# Designing a minibinder for the protease Prp

A lone methionine lies in the middle of a helical binding surface on Prp, a ribosomal-processing cysteine protease from Selenomonas. Against this surface sits a 75-residue, three-helix minibinder. All structures and binding effects here are predictions rather than measurements, and they may be mistaken.

Target sequence: MVRYRFTERRGRAYMRITGHASEDGAPAGQNIVCAAISAVADMVYAGCTHFDKSAEVKEAAGDMFVSCRLMAETRGIMQAARLELSRIEEKYPYCFEGGLRNEGQDDQAL

Starting binder: DEEESASVAALLIRALRAIIDALLDSKEGGEEEDSEKSKEEALSSLEQLIEEAKDNPDAEALLKQIKNIFLRIVQ

Backbone model:
């Protein structure tokens, strides 16, 4: 299952996506969710590193992370990514672990 | 400067939406023909975005990178 979180703290923006859309032998529909999540993550990587050359990117099996300066462009990219992840979750809610509240800066503990 | 940066970000956001639309649409009640049409529509949108960015080499290169990401995903 997948969890995603977006936060903004002290002038930086963060995205973290953890878990897997499926365990072993998943149906083809769960492969689509993995592909869509990977596309979102890769585009956030490309966009945020374009606007902030010091952006931090970590990519591992089941753990995708971006940290960058908070600016109009990186905020817009992150907000779009969150919306797209929420659209994926709406169609495939059984692939996600309860990213119920990905709002605000202070109501999330990581 | 700031307007150009916002335009680049807007192009990226449009590219993201086009890719996700294609990926989510490719199996929703569709057959192989519908899946291929969704992929073709996304590629056409990405090519249009690249053309819109032709006067901005950094944006054009970035959008081409994104098109390549999409092509690897759908192969």

Each design is made from the working design, the best so far, and compared with it. Residues belong to the binder unless marked as the target's.

## Design 1: L62Q

Problem: L62, in helix 3, rests against target A46 and H50. What happens with glutamine there?

Solution: The design ranks worse, and the starting binder stays. No reliable pose emerges, so the new contacts are unknown. A polar amide probably suits this spot less than a hydrophobic side chain.

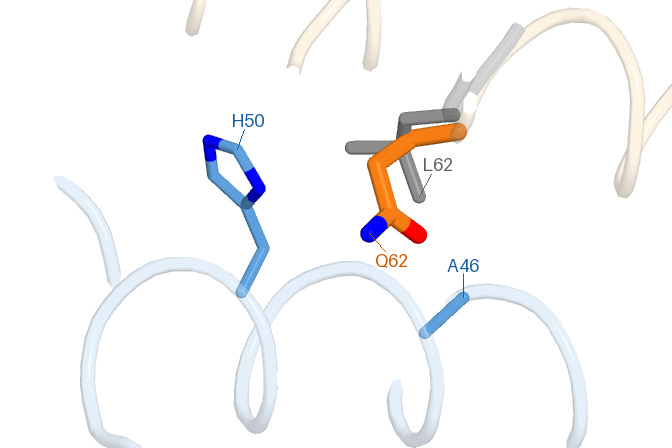
L62Q, overlaid on the earlier pose beside target A46 and H50, with the old side chain gray, the new one orange and target residues blue. The close-ups each come from a single predicted structure, whose polar contacts are dashed; the text follows the consensus of the predictions, so the two can differ.

## Design 2: L24F and E28Q

Problem: In helix 1, L24 lies against target R87, I88 and K91, while E28 grazes target K91. How do a larger ring and a neutral amide fare?

Solution: The predicted effect is negative, and the pair is dropped. The binder's placement is uncertain. Crowding at 24 or lost charge at 28 could be responsible.

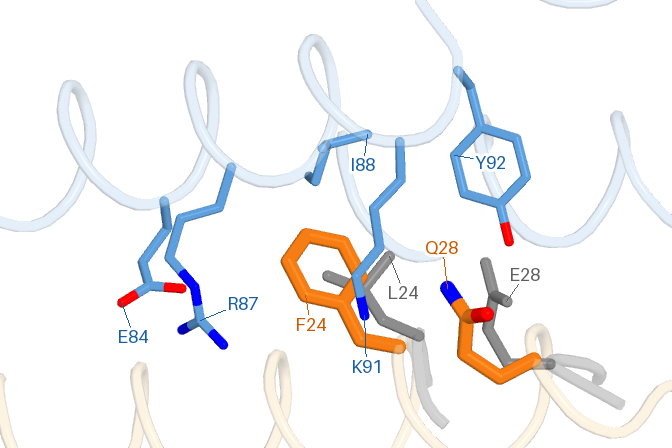
L24F and E28Q near target R87, I88, K91 and Y92.

## Design 3: K27G

Problem: K27, in helix 1, only brushes target Y92. What does removing its side chain do?

Solution: Computed binding goes up, and this becomes the working design. G27 lightly touches target I32 and Y92, and E28 gains a salt bridge with target K91. Removing a positive charge near that lysine, or loosening the backbone, may help the pair form.

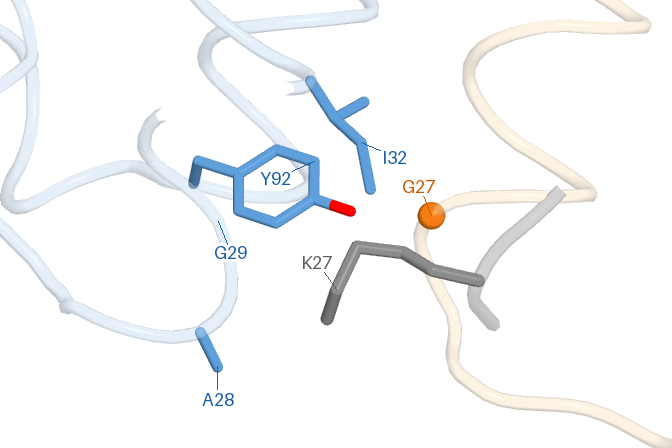
K27G near target I32 and Y92.

## Design 4: V8M

Problem: V8, in helix 1, sits against target F51. How does a longer hydrophobic side chain compare?

Solution: The modelled interaction gets weaker, so valine stays. M8 reaches target H50 as well as F51, so the contacts do not explain the loss. Ordering a flexible methionine may cost more than the extra contact returns.

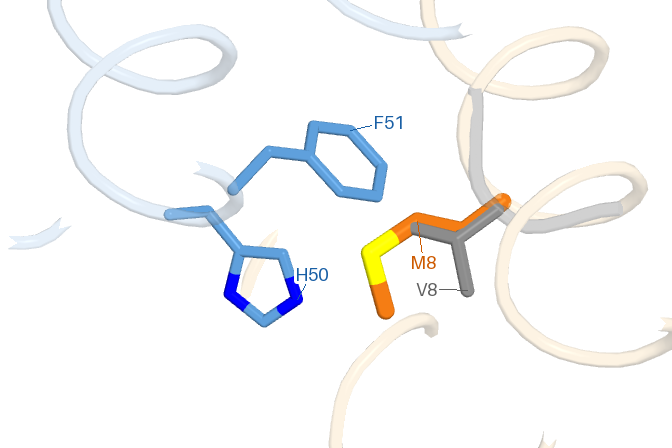
V8M beside target H50 and F51.

## Design 5: E28D

Problem: E28 lies along target K91 and forms a salt bridge with it. Does the acid's length matter?

Solution: The ranking is about the same, and E28 is retained. D28 keeps the bridge but loses the packing, while L24 gains a backbone hydrogen bond to target K91. Charge seems to count for more than length here.

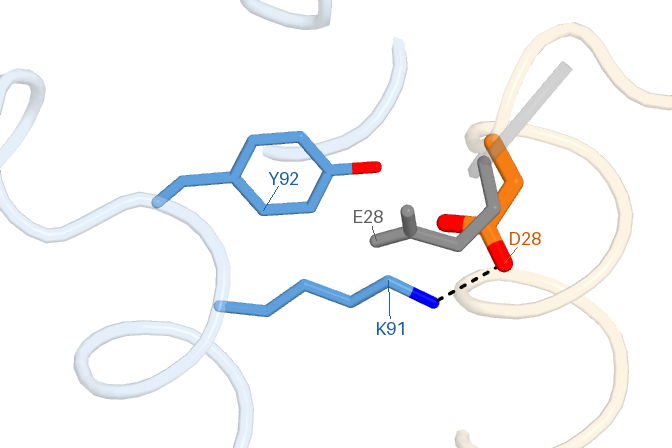
E28D beside target K91 and Y92.

## Design 6: I13A, I20V and E40Q

Problem: In helix 1, I13 touches target G76 and A80, and I20 touches target A36, V40 and E84. E40, in helix 2, has no lasting contact. What follows from shrinking both isoleucines and neutralizing the acid?

Solution: The set is expected to reduce affinity and is not kept. A13 only skims target A80, V20 shifts to target I88, and Q40 stays clear. S5 and L16 also lose contacts, though L24 gains target Y92. Thinner packing is a plausible cause, but no single replacement can be blamed.

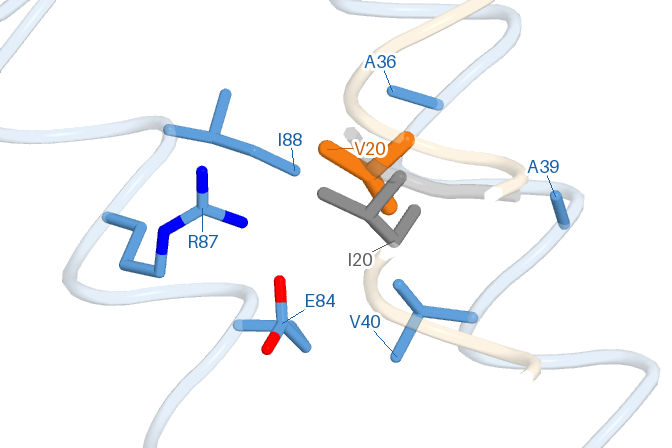
I20V near target A36, V40, E84 and I88.

## Design 7: I20D

Problem: I20 lies against target A36, V40 and E84. What does aspartate do in its place?

Solution: Computed binding goes down sharply, and I20 stays. No dependable pose is found. Burying a charge among hydrophobic residues, next to the negative target E84, is probably costly.

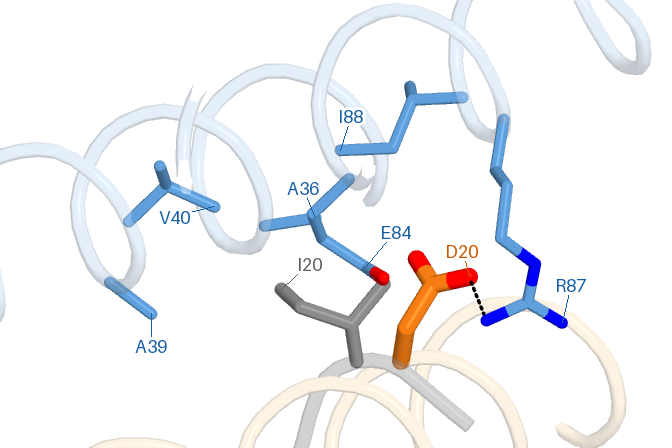
I20D near target A36, V40 and E84.

## Design 8: L16Y

Problem: L16, midway along helix 1, sits among target V40, M43 (the central methionine), A80 and E84. How does tyrosine fare?

Solution: It ranks worse, and leucine remains. Y16 hydrogen-bonds to the backbone of target M43 and touches target M43, I77 and A80. However, A9 loses target F51 and I13 loses target G76, suggesting that the ring displaces the helix.

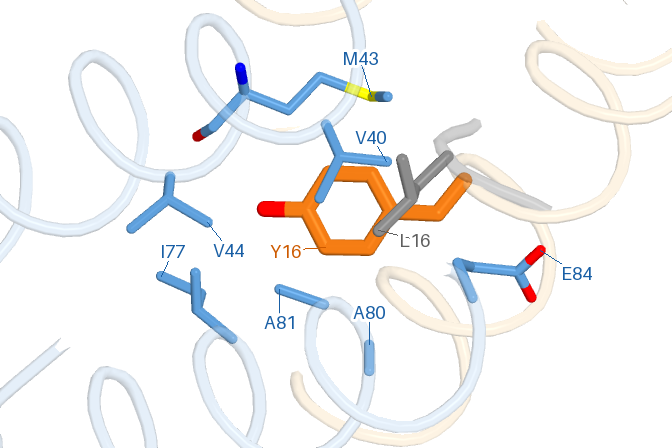
L16Y among target V40, M43, I77 and A80.

## Design 9: I13L

Problem: I13 covers target G76 and A80. What changes with its isomer, leucine?

Solution: The modelled interaction weakens, and the replacement is discarded. L13 keeps only target A80, while A9 trades target F51 and E73 for G76. L24 and L62 gain contacts, so the picture is mixed. Leucine may fit less closely while offering no new chemistry.

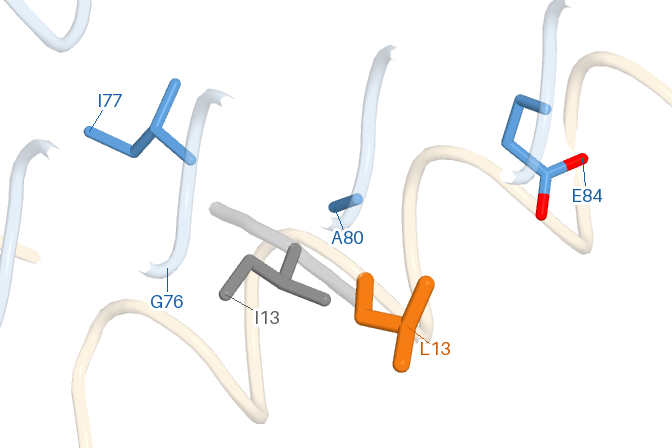
I13L beside target G76 and A80.

## Design 10: D25P and E28D

Problem: D25, in helix 1, grazes target K91, the salt-bridge partner of E28. What do proline and a shorter acid do together?

Solution: The predicted effect is strongly negative, with no trustworthy pose, and neither is kept. E28D alone makes little difference on this same background, which points to D25P. Proline lacks the backbone NH that a helix needs and probably distorts it.

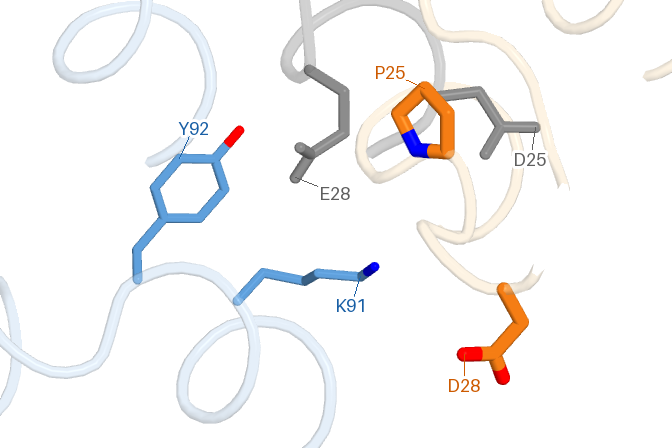
D25P and E28D near target K91 and Y92.

## Design 11: I13H

Problem: I13 contacts target G76 and A80. How does histidine's polar ring compare?

Solution: The modelled interaction gets stronger, giving a new working design. H13 lies against target A80, L83 and E84 and hydrogen-bonds to that glutamate. D58 also gains a hydrogen bond to target H50. A9 shifts just as it does with L13, so the likelier advantage is a ring that both packs and hydrogen-bonds.

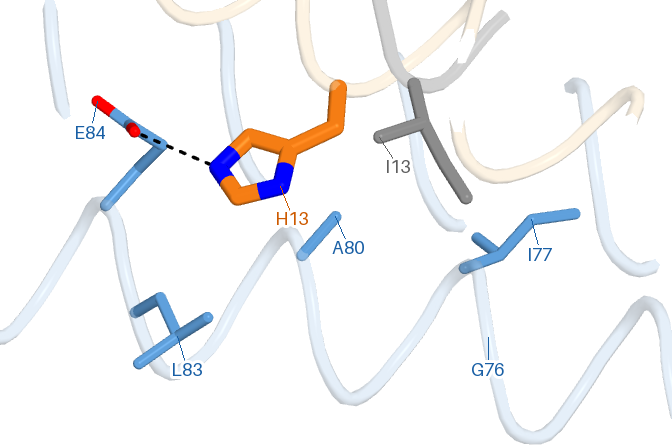
I13H beside target A80, L83 and E84.

## Design 12: L12R and L24Q

Problem: In helix 1, L12 touches target I77, and L24 now meets target I32, I88 and Y92. What happens when both turn polar?

Solution: The design ranks far worse and is set aside. Its pose is unresolved. Both replacements put polar groups against hydrophobic surface, a likely penalty, but their shares cannot be separated.

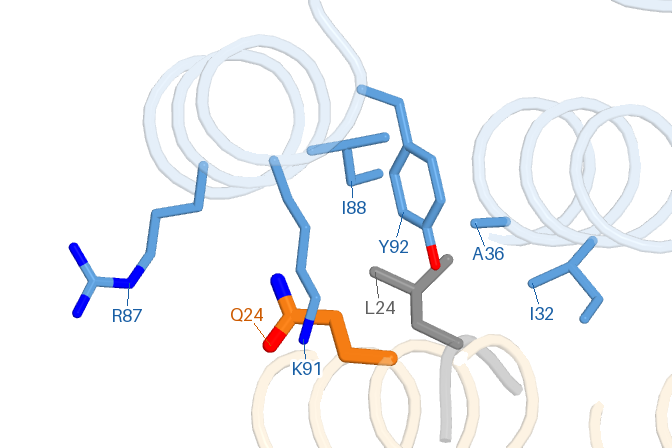
L24Q near target I32, I88 and Y92.

## Design 13: A61T

Problem: A61, in helix 3, makes no persistent contact with the target. Does threonine change anything?

Solution: It is expected to enhance affinity and joins the working design. T61 just reaches target H50, while L23 loses target A36. Such small changes do not clearly explain the gain.

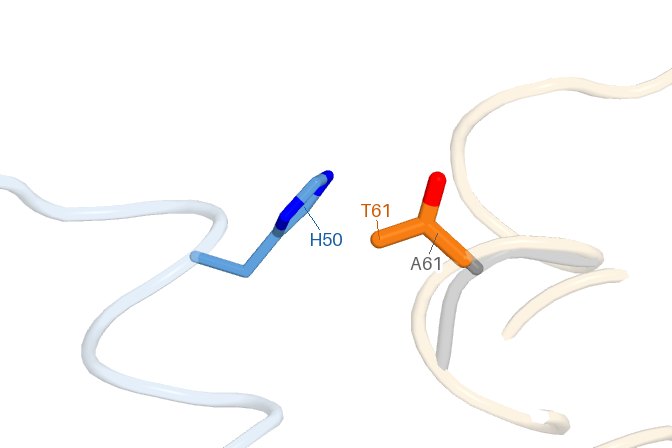
A61T beside target H50.

## Design 14: S7R, L12A and I20V

Problem: In helix 1, S7 has no steady partner, L12 touches target I77, and I20 now touches target A36 and I88. What is the effect of an added charge and two smaller side chains?

Solution: Computed binding goes up, and all three are carried forward. R7 and A12 make no lasting contact, and V20 keeps target I88. S5 gains packing and a hydrogen bond with target E73, and L62 moves from target H50 to I77. Trimming may let the helices settle differently. I20V also appears in design 6, which ranks worse, so its own effect remains unknown.

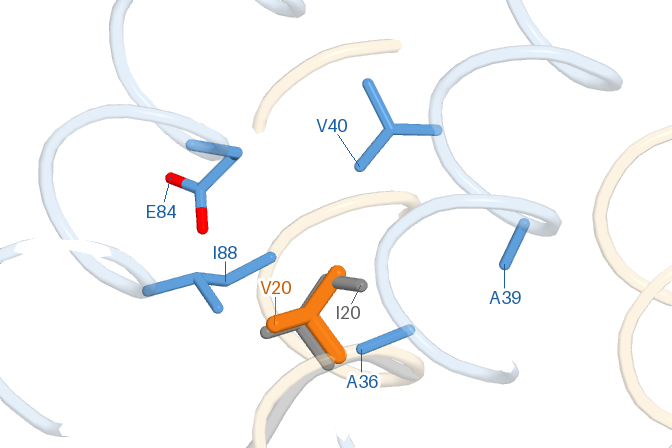
I20V near target A36, V40 and I88.

## Design 15: R17K, S26N and L62F

Problem: R17, in helix 1, forms a salt bridge with target E84 and lies against the like-charged target R87. S26 brushes target I32, and L62 contacts target A46, G47 and I77. How do these replacements fare together?

Solution: The predicted effect is negative, and the working design stands. K17 loses the bridge but stays near target R87, N26 has no steady contact, and F62 moves to target G47, H50 and F51. H13 also stops packing against target E84. The lost bridge and the bulkier ring are both possible causes.

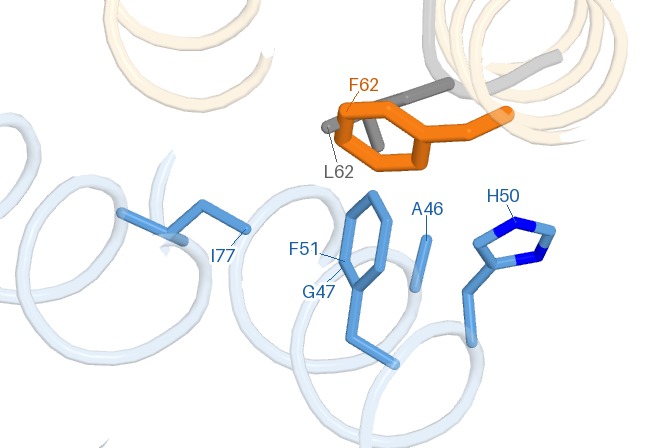
L62F among target A46, G47, H50, F51 and I77.

## Design 16: I19V, D21N and L62A

Problem: In helix 1, I19 skims target A39, and D21 forms a salt bridge with target R87. L62 rests on target A46, G47 and I77. What follows from two smaller side chains and a neutral one?

Solution: The modelled interaction gets much weaker, and none is kept. V19 meets target M43, N21 makes a hydrogen bond to target R87 in place of the bridge, and A62 only grazes target H50 and F51. S5 and V8 lose their holds on target E73 and F51, respectively. Lost charge pairing and lost hydrophobic bulk may both contribute.

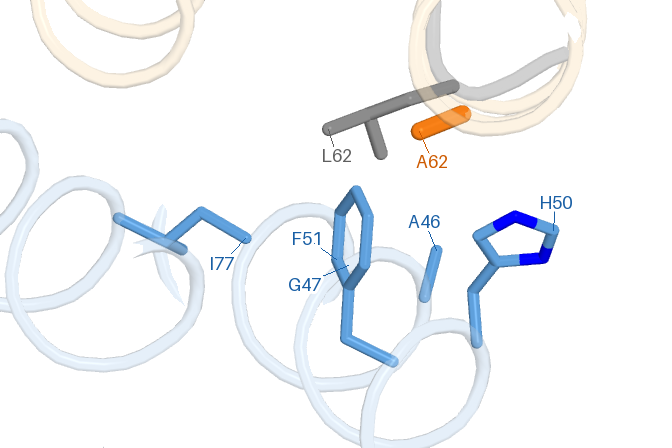
L62A near target A46, G47, H50, F51 and I77.

## Design 17: S38A and I73K

Problem: S38, in helix 2, has no steady target contact, and I73, in helix 3, touches target A39. What do alanine and lysine bring?

Solution: The design ranks better and becomes the working design. Binder A38 stays out of contact. K73 lies along target S38 and A39, hydrogen-bonds to that serine and forms a salt bridge with target D42, while I69 gains target M43. Lysine's hydrocarbon stem and charged tip plausibly explain the gain, though alanine may also help by stabilizing helix 2.

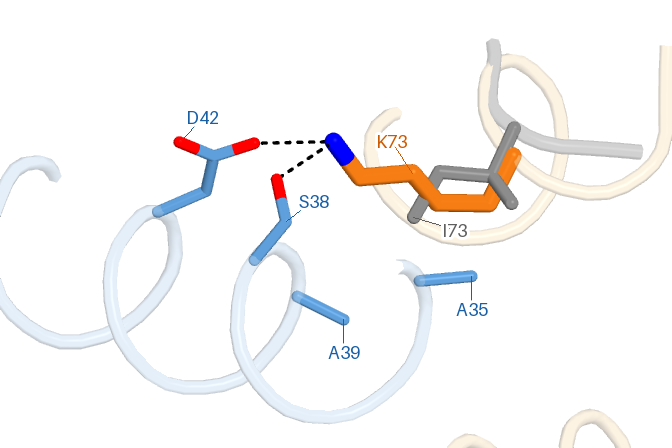
I73K beside target S38, A39 and D42.

## Design 18: E31D

Problem: E31 sits in a loop with no regular target contact. What does shortening it do?

Solution: Computed binding is essentially unchanged, and E31 stays. D31 is also out of contact and carries the same charge, which probably explains the tie.

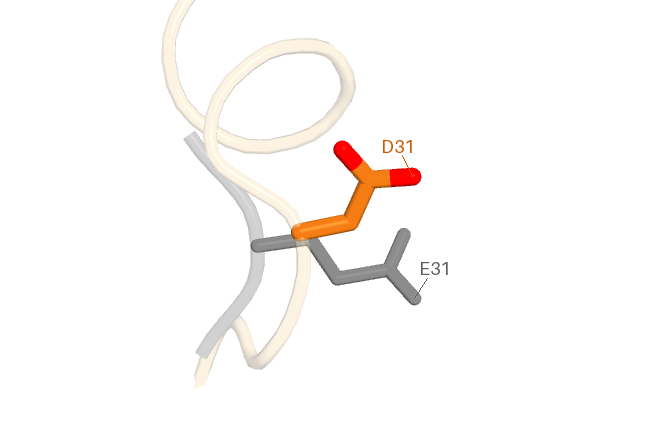
E31D, with no target residue near enough to draw.

## Design 19: K73P

Problem: K73 engages target S38, A39 and D42. How does proline compare?

Solution: It is expected to reduce affinity greatly, so lysine stays. P73 holds no steady contact, L62 loses target I77, and I69 loses target M43. Proline removes the salt bridge and hydrogen bond, and may also disturb the end of helix 3.

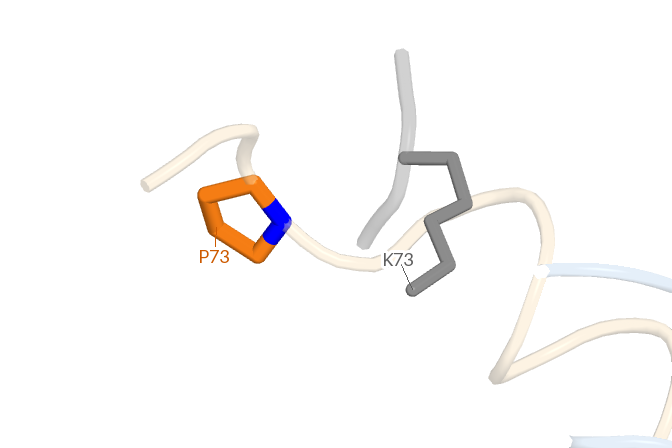
K73P, with the old binder overlaid on the new pose and no target residue near enough to draw.

## What this target wants

The best overall is design 17, carrying S7R, L12A, I13H, I20V, K27G, S38A, A61T and I73K. It ranks far better than the start, and its interface is predicted with confidence.

Final sequence: DEEESARVAALAHRALRAIVDALLDSGEGGEEEDSEKAKEEALSSLEQLIEEAKDNPDAETLLKQIKNIFLRKVQ

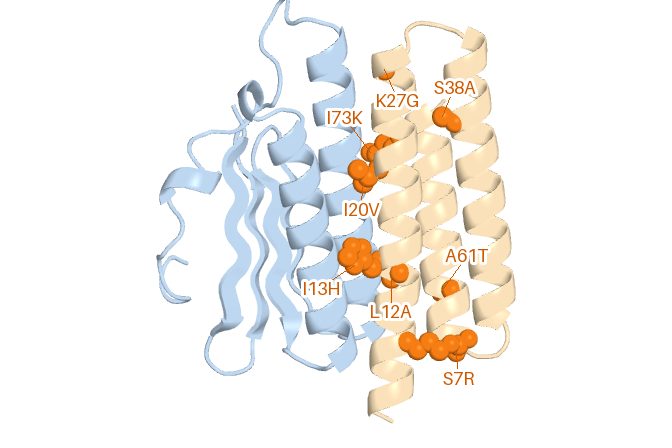
The final complex, with the target pale blue, the binder pale orange and side chains that differ from the start as orange spheres.

The predictions favor a hydrophobic center built from helices 1 and 3. L16, I66 and I69 surround target M43, V20 and L24 cover the patch of target I32, A36, I88 and Y92, and V8 meets target F51. L62 rests on target A46, G47 and I77. Moderate aliphatic side chains appear to suit the tested positions in this group.

Around that center, they favor matched polar partners: histidine at 13 and arginine at 17 for target E84, aspartate at 21 for target R87, either acid at 28 for target K91, and lysine at 73 for target S38 and D42. Glycine at 27 and threonine at 61 also help in the models, for less certain reasons.

The predictions disfavor a charge at 20, a polar amide at 62, the larger side chains tried at 8 and 16, and proline at helical positions 25 and 73. Preferences at 17, 21 and 24, and for lysine over isoleucine at 73, are less certain because they rest on combined replacements.